Designing a minibinder against a Deinococcus DsbA family protein

The target is a DsbA family protein from Deinococcus: MSHNLRFFKLAVGLVLLAGAFATGTLWSRPQVRQVFRPINTHGQPTLGRENAPVQVVVFADFKCPFCARFESDVFPRLKDQYINTGKVQYSFVNLAFLGPDSNIAAQAGECVAHQDQNLFWKFVDNVYQHQGDEAKIWATPEEMTRIATNLSGIGIKEFQNCLAQSRFADAVESDRKLAESTGVQGTPDIYINGIRAPRFGYDTVSQLIDAALQLSRG

The starting minibinder is: EEEGEETEEKKEKKKPARKIFNKENKAILSAAAKALKKSGVLSNQEAFAALVSLAEFLLEKNDAAIKKL

Predicted starting complex, target first:
């Protein structure tokens, strides 16, 4: 069974791919239509080389437990293997929808990014490490300030003023609208070259990045 | 050598753990990518959309096979 199942899976995959091309069904699938609507990440916090061959965009909520798992289990490996090696440009987009303090945390991130984009990425890691219960209000201005205080070089008074004035409320709303227009289905949602990855685990994401890289090589 | 939490994800009985994209599926995806690139029939973006669709199909088939066990 295992030997025949392996050949069956391989043969089925190749036949379905060939059949989809022959019948043109790929053009009617939602993911194929999205191929012609790339994600505009202008103004978003971004890591990696500007002209990297592969674009990766994460839509995330600071209250989402799966986003915290992605940050701890997936992002460090993506950074080491793809971002720091110039293969991937990686952008973060807020989808603040799990509670009122999702919006507070998202604005706090924007306040940090406004001061220093490098500090933004440390802030993301720190917030997810201190994430509270999704069902409770925990991402208060006081908690965001406590987390931000650990960022070496942060202007903490400027951060507090930025957050208290809701200086980036419009940026967070713009991010939410970008998520809606992109067709985001929850968080974390990972887009590779404008196409939604079906899973956010490292093995799936890394193999799709590798496939995109194979297509881009001359 | 510190091993943090190899079995921590089963503390929550809610959702089953996500299945890892296995070696056979990696080989299929890589072979498809090479064939699409060599053929030149699709643009890179069209080819990538096809590869994502293939990956989703393989993951769904893998999930279904595990349920039968």
């Amino acid at each position: 069974m295992s030997h025949n199942l392996r050949f069956f899976k391989l043969a089925v995959g190749l036949v379905l791919l060939a059949g989809a091309f022959a019948t043109g069904t790929l053009w009617s699938r939602p993911q194929v239509r999205q191929v012609f609507r790339p994600i505009n990440t202008h103004g978003q916090p971004t890591l990696g080389r500007e002209n990297a061959p592969v674009q990766v965009v994460v839509f995330a909520d600071f209250k989402c437990p799966f986003c915290a798992r992605f940050e701890s289990d997936v992002f460090p490996r993506l950074k080491d293997q793809y971002i720091n090696t110039g293969k991937v440009q990686y952008s973060f987009v807020n989808l603040a929808f799990l509670g009122p303090d999702s919006n507070i945390a998202a604005q706090a991130g924007e306040c940090v990014a406004h001061q220093d984009q490098n500090l933004f990425w440390k802030f993301v890691d720190n917030v997810y490490q201190h994430q509270g219960d999704e069902a409770k209000i925990w991402a208060t201005p006081e908690e965001m300030t406590r987390i931000a205080t650990n960022l070496s070089g942060i202007g903490i008074k400027e951060f507090q003023n930025c957050l208290a004035q809701s200086r980036f409320a419009d940026a967070v709303e713009s991010d939410r609208k970008l998520a809606e227009s992109t067709g985001v289905q929850g968080t974390p949602d990972i887009y590779i070259n404008g196409i939604r990855a079906p899973r956010f685990g490292y093995d799936t994401v890394s193999q799709l990045i590798d496939a995109a890289l194979q297509l881009s090589r001359g | 050598e510190e091993e943090g939490e190899e079995t921590e994800e089963k503390k929550e009985k809610k959702k089953p753990a996500r299945k890892i994209f296995n070696k056979e599926n990696k080989a299929i995806l890589s072979a498809a990518a090479k064939a699409l690139k060599k053929s030149g029939v699709l643009s890179n973006q069209e080819a990538f959309a096809a590869l994502v669709s293939l990956a989703e199909f393989l993951l769904e088939k893998n999930d279904a096979a595990i349920k039968k066990l």

All structures and binding effects described here are computed estimates that only experiments could confirm.

Problem: What does E60K, a charge reversal in the binder's second helix, do to the starting design?

Solution: The mutant is predicted to bind better and becomes the current lead. Glu60 has no lasting partner, whereas Lys60 grazes target Arg199, a meeting of like charges that hardly explains the gain. Elsewhere, binder Asn22 gains a hydrogen bond to target Asp203, and binder Gln45 gains one to the backbone of target Phe36, while some packing against target Leu10 and Phe36 is lost.

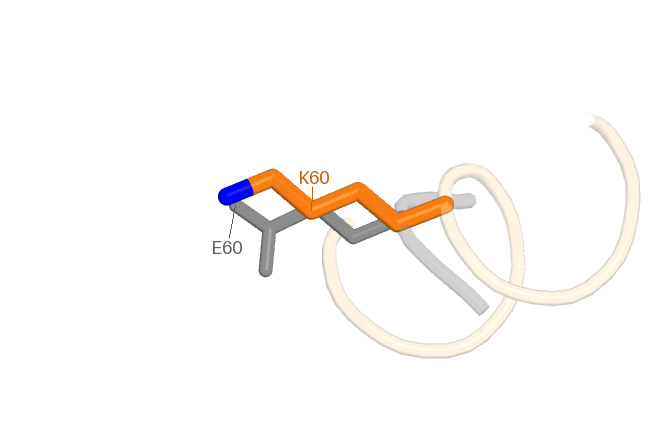
E60K is shown with the old side chain gray and the new one orange; target residues, blue in close-ups, are too distant to be drawn here. Each close-up shows one of several predicted models, with close polar atoms joined by dashes; the discussion ignores those that don't recur across predictions.

Problem: How does V52L, which adds a carbon to a side chain in the second helix, affect the current lead?

Solution: It brings a large predicted loss. Binder Val52 rests against target Ile195 and Leu208, but with leucine the complex can no longer be modelled reliably. Both side chains are hydrophobic, so the likely issue is shape: leucine reaches farther and branches at a different point.

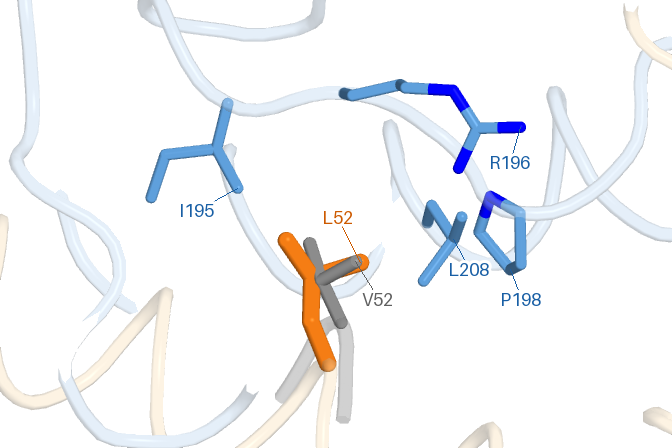
V52L is shown with target Ile195, Arg196, Pro198 and Leu208.

Problem: Suppose the second helix gains a lysine and loses another, through A55K and K68A. What follows?

Solution: The pair is predicted to boost binding, and both changes join the current lead. Ala55 only brushes target Leu208, whereas Lys55 lies against target Thr204 and Leu208 and hydrogen bonds to Gln207. Lysine plausibly suits this helix because its carbon chain covers nonpolar surface while its tip reaches a polar partner. The binder also shifts, bringing its Asn22 to target Gln207 and its Leu29 to target Leu208. Binder position 68 has no steady contact either way, so Lys55 is the likelier cause, though it is not tested alone.

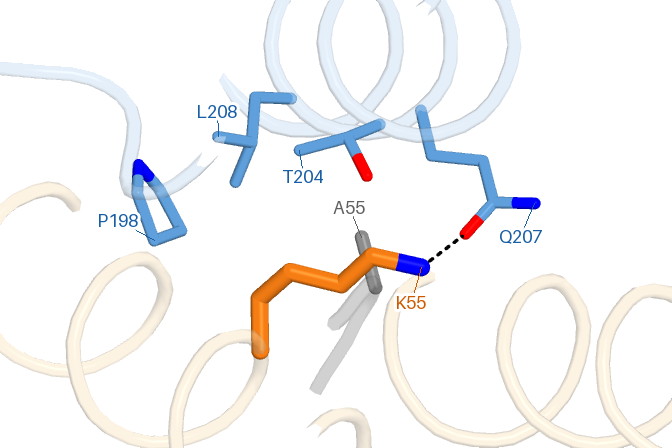
A55K is shown with target Pro198, Thr204, Gln207 and Leu208.

Problem: What about A33S in the first helix together with V52I in the second?

Solution: This mutant is predicted to bind far worse, with no dependable placement on the target. In the current lead, Ala33 sits against target Ala211 and Gln214, and Val52 against target Ile195 and Leu208. Serine may bury a hydroxyl without a partner, or isoleucine may crowd the space that valine fills. The two effects cannot be separated.

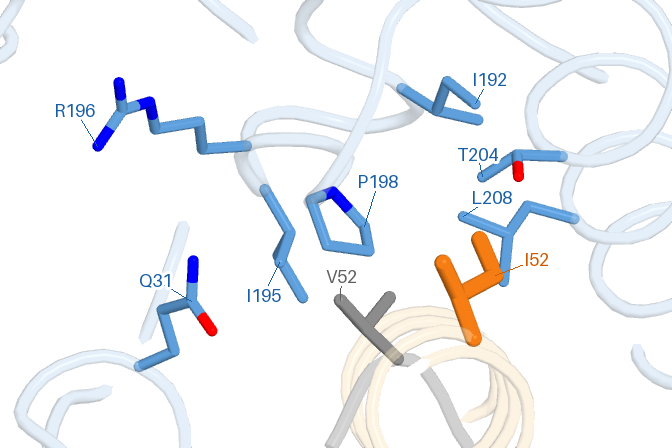
V52I is overlaid on the earlier pose, near target Ile192, Ile195, Pro198 and Leu208.

Problem: L54W places an aromatic side chain on the second helix. How does it fare?

Solution: It is predicted to be very harmful. Binder Leu54 contacts target Leu16, while the tryptophan mutant finds no convincing bound arrangement. The broad, rigid ring is probably too bulky for this hydrophobic contact.

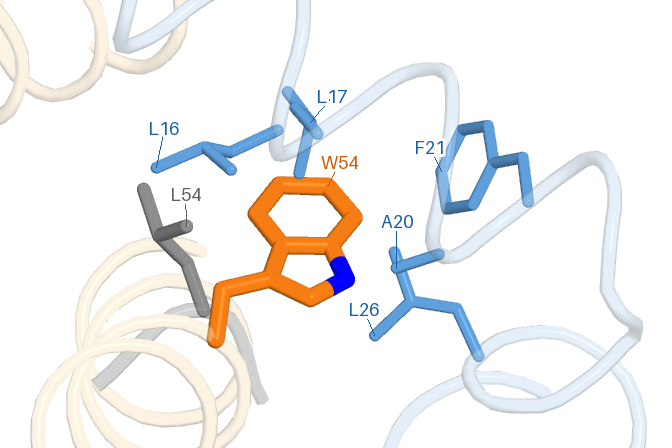
L54W is overlaid on the earlier pose, near target Leu16, Leu17, Phe21 and Leu26.

Problem: What happens when two polar residues of the second helix are replaced, with Q45H and E56L?

Solution: Binding is predicted to diminish sharply. Binder Gln45 leans on target Phe36 and hydrogen bonds to the backbone of Asn193. Binder Glu56 forms a salt bridge with target Arg29 and touches Pro198. Leucine cannot keep that bridge, and histidine may not match glutamine's reach, but the mutant's placement is too uncertain to say which matters.

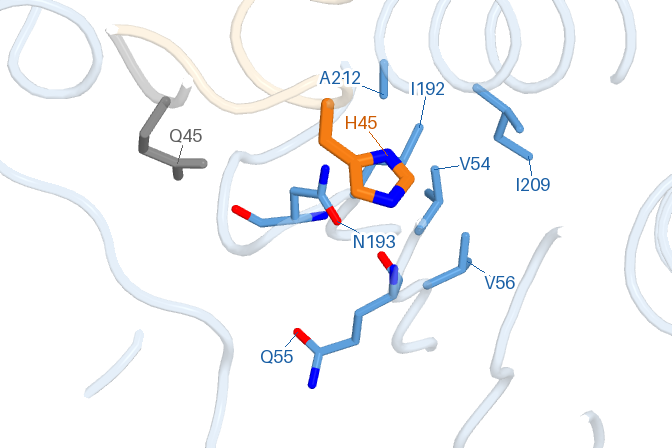
Q45H is overlaid on the earlier pose, near target Ile192, Asn193 and Ala212.

Problem: Now take E6D, in a loop near the binder's start, with A33V. What is the effect?

Solution: The pair is predicted to be harmless but no better, so the current lead stays. Neither Glu6 nor Asp6 holds on to the target. Val33 keeps alanine's contacts with target Ala211 and Gln214 and adds Leu215, but binder Leu29 leaves target Gln207, Leu208 and Ala211. Packing seems to be traded from one helical turn to the next.

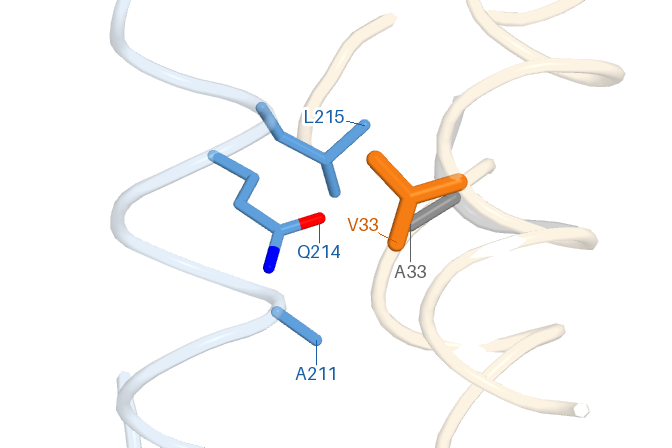
A33V is shown with target Ala211, Gln214 and Leu215.

Problem: How does the second helix respond to F48M with L58R?

Solution: The result is a large predicted loss, and no trustworthy complex emerges. Binder Phe48 nestles among target Ile192, Asn193, Ile195, Leu208, Ala212 and Leu215, while binder Leu58 just skims target Leu16. Flexible methionine may fill that mostly nonpolar site less well than a flat ring, although arginine's charge near a target leucine could also contribute.

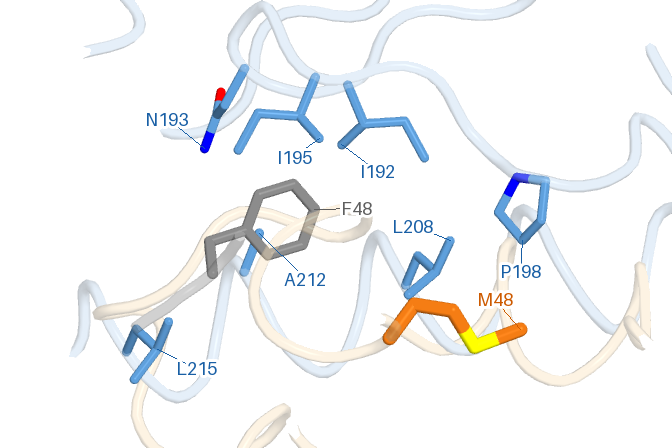
F48M is overlaid on the earlier pose, among target Ile192, Ile195, Leu208 and Leu215.

Problem: What if V52L is combined with L58G?

Solution: This combination is predicted to bind much worse, with no well-defined position on the target. It replaces the valine lying on target Ile195 and Leu208 and removes a light touch on target Leu16. Glycine may loosen the helix, but V52L alone does similar damage in an earlier lead and could be explanation enough.

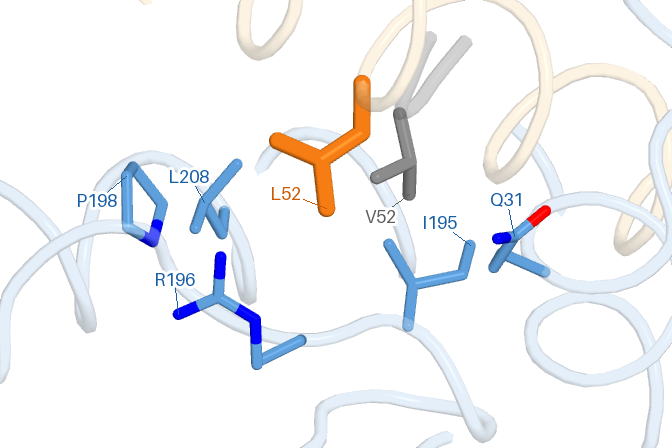
V52L is shown with target Gln31, Ile195, Pro198 and Leu208.

Problem: F48Y and V52W alter neighbouring turns of the second helix. What do they do together?

Solution: They are predicted to diminish binding greatly, leaving the mutant without a credible fit. Binder Phe48 and Val52 both press on target Ile195 and Leu208. Adding a hydroxyl to one and a double ring to the other probably overfills this shared hydrophobic patch, though neither change is isolated.

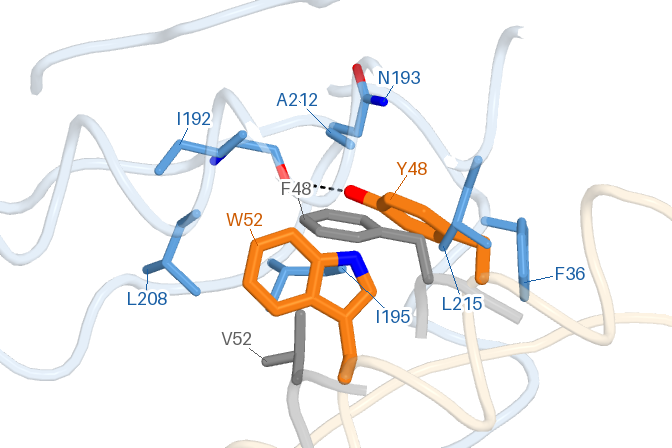
F48Y and V52W are shown with target Phe36, Ile192, Ile195, Leu208 and Leu215.

Problem: What comes of replacing two alanines in the first helix, with A27R and A33L?

Solution: The mutant is predicted to bind worse. Ala27 lightly touches target Lys9, whereas Arg27 finds no steady partner, perhaps because like charges repel. Leu33 adds target Leu215 to alanine's contacts, and the binder shifts. Its Lys37 gains a hydrogen bond to the backbone of target Gln214, but its Ser30 backbone loses one to that residue, and its Leu29 leaves target Leu208 and Ala211. Either change could be responsible.

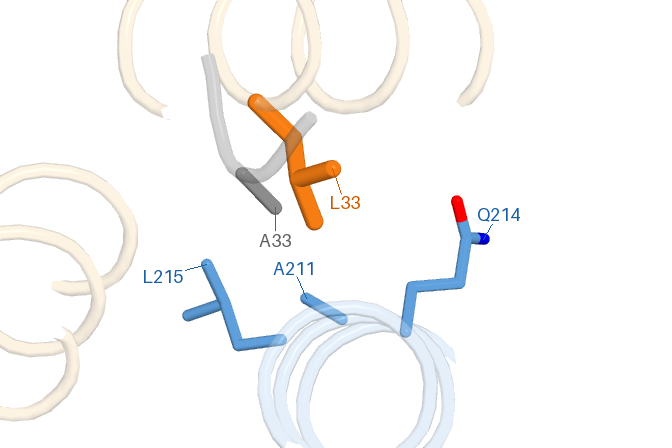
A33L is shown with target Ala211, Gln214 and Leu215.

Problem: What does A33V do by itself?

Solution: Predicted binding is about the same, and the current lead is kept. Val33 again reaches target Leu215 as well as Ala211 and Gln214. In the shifted complex, binder Lys37 bonds to the backbone of target Gln214 and binder Glu46 meets target Phe36, while binder Leu29 loses packing and Ser30 loses its backbone hydrogen bond. Gains and losses appear to cancel.

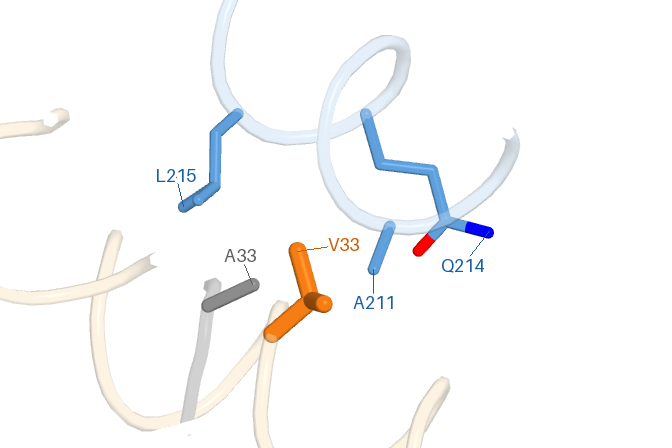
A33V is shown beside target Ala211, Gln214 and Leu215.

Problem: S30Y adds a ring to the first helix, and F57V takes one from the second. Where does that lead?

Solution: It leads to a heavy predicted loss, with the bound arrangement unresolved. Binder Ser30 hydrogen bonds to target Gln214 through both side chain and backbone, and binder Phe57 covers target Leu16. Tyrosine may be too large for serine's close approach, and valine too short to replace phenylalanine.

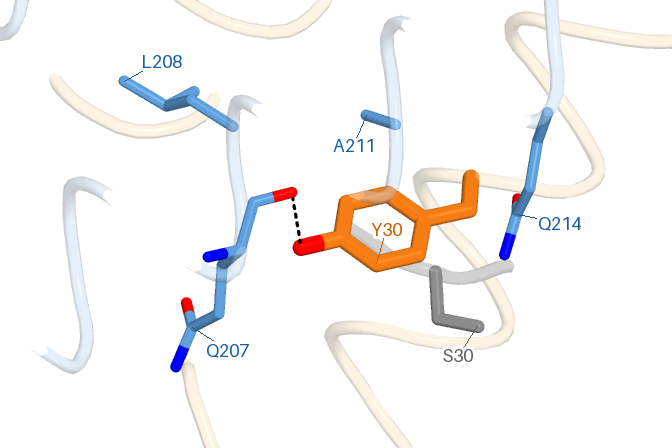
S30Y is shown with target Gln207, Leu208, Ala211 and Gln214.

Problem: What happens with a smaller residue on each helix, through N22G and V52A?

Solution: The pair is predicted to be very harmful. Binder Asn22 hydrogen bonds to target Asp203 and Gln207, while Gly22 merely grazes Gln207. Binder Ala52 scarcely reaches target Ile195 and Leu208, and the binder shifts, taking its Ala33 off target Ala211. Both changes remove contacts, so both may share in the loss.

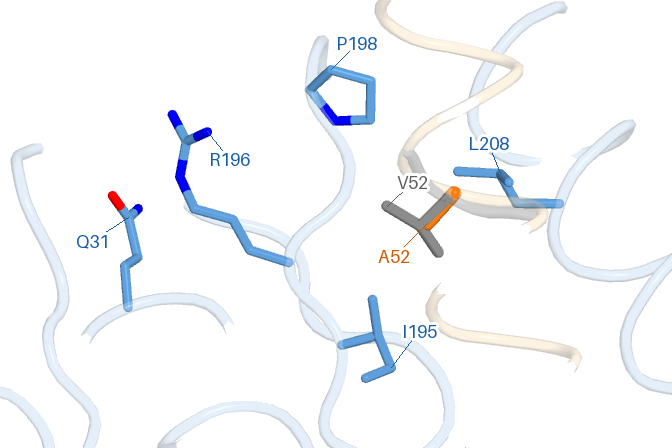
V52A is shown with target Ile195, Pro198 and Leu208.

Problem: Consider I28Y in the first helix with S53D in the second. How do they compare with the current lead?

Solution: The mutant is predicted to bind far worse. Ser53 sits against target Leu26, whereas Asp53 forms a salt bridge with target Arg29. Binder position 28 swaps faint contacts with target Lys9 and Gly13 for one with Gln207. The binder moves, gaining packing on target Gln214 and Leu215, but its Asn22 and Lys26 lose their hold on target Gln207. The new salt bridge apparently cannot repay what the rearrangement costs.

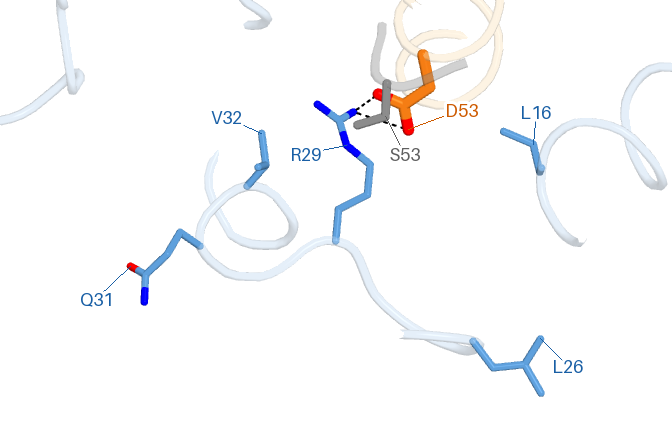
S53D is shown with target Leu26, Arg29, Gln31 and Val32.

Problem: What does the first helix make of P16E together with A33V?

Solution: This is a predicted gain, and both changes enter the current lead. Val33 adds target Leu215 as before, binder Lys37 bonds to the backbone of target Gln214, and binder Leu29 loses packing as the complex shifts. Since A33V alone is neutral, the difference points to P16E, at least alongside valine. Neither Pro16 nor Glu16 steadily touches the target, so contacts do not explain it. Removing proline, which lacks a backbone hydrogen bond donor, may steady the helix.

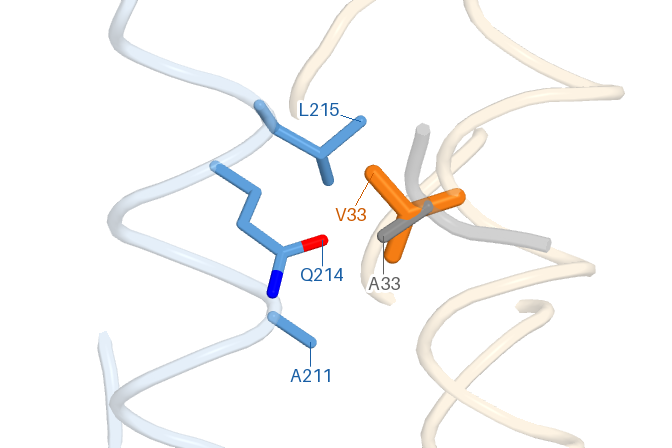
A33V is shown next to target Ala211, Gln214 and Leu215.

Problem: Q45E and A47R put opposite charges on the second helix. What is the result?

Solution: Predicted binding falls steeply, and the binder cannot be placed with any assurance. In the current lead, Gln45 rests on target Phe36 and Ala47 on target Leu215. Both partners are nonpolar, so either new charge may be costly to bury, and arginine also needs much more room than alanine.

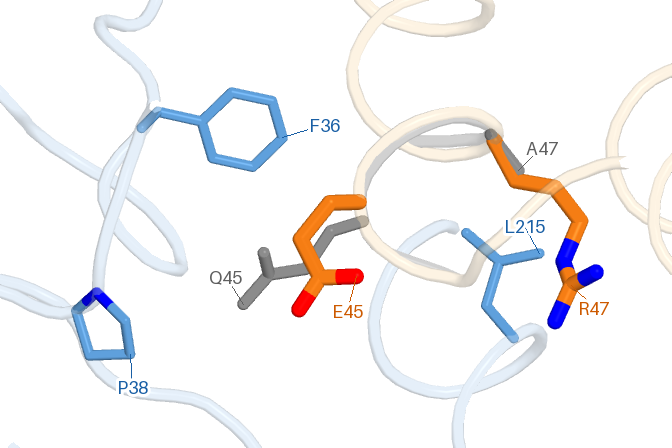
Q45E and A47R are overlaid on the earlier pose, near target Phe36, Pro38 and Leu215.

Problem: What about I28L with V41Y, in the loop between the binder's helices?

Solution: The pair is predicted to be neutral and is not carried forward. Neither Ile28 nor Leu28 keeps contact with the target, and Tyr41 only brushes target Leu26 where Val41 has no partner. Although the binder shifts, these positions seem peripheral in this complex.

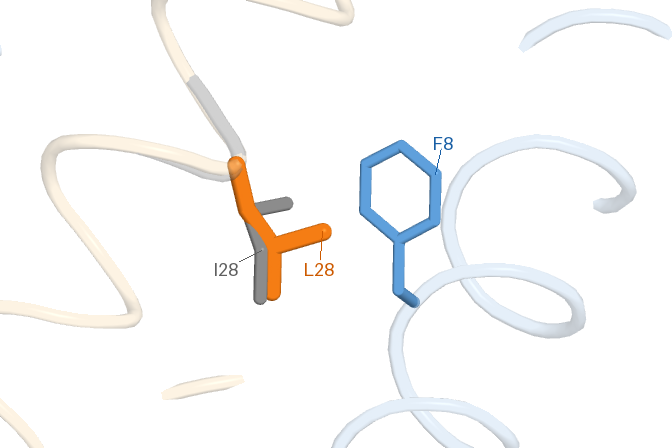
I28L is shown near target Phe8, with the old binder overlaid on the new pose.

The best design overall carries P16E, A33V, A55K, E60K and K68A, and is predicted to bind far better than the start, with a confidently modelled interface: EEEGEETEEKKEKKKEARKIFNKENKAILSAAVKALKKSGVLSNQEAFAALVSLKEFLLKKNDAAIKAL

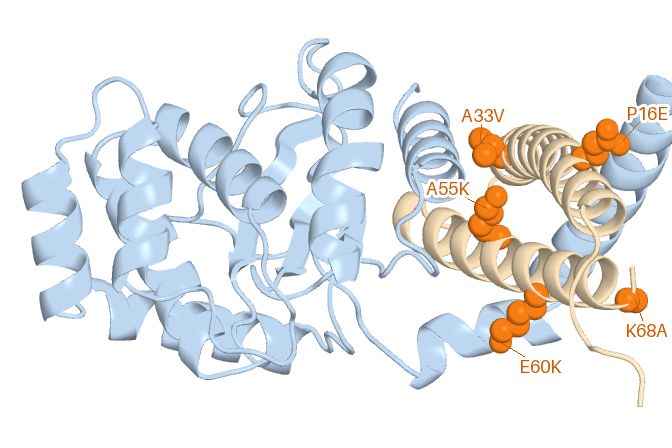
The whole final complex is shown with the target pale blue, the binder pale orange and the side chains that differ from the start as orange spheres.

What, then, does this target want? The predictions favor a closely fitted hydrophobic centre, with binder Phe48 and Val52 on the patch around target Ile195 and Leu208, and binder Ala47 and Leu51 on target Leu215. Binder position 33 accepts alanine or valine, and position 54 prefers leucine to tryptophan.

Around that centre, they favor polar side chains that reach a partner: binder Asn22 to target Asp203 and Gln207, binder Lys55 to target Gln207, binder Lys37 and Asn44 to the backbone near the target's end, and binder Asp63 to target Arg199. Away from the interface, glutamate appears preferable to proline at binder position 16.

The predictions argue against replacing binder Val52, since every mutant that does so fares far worse, although only leucine is tested alone. With less certainty, because the changes come in pairs, they also disfavor replacing binder Phe48, stripping the side chain from Asn22, enlarging Ser30, and setting charges against the target's nonpolar surface.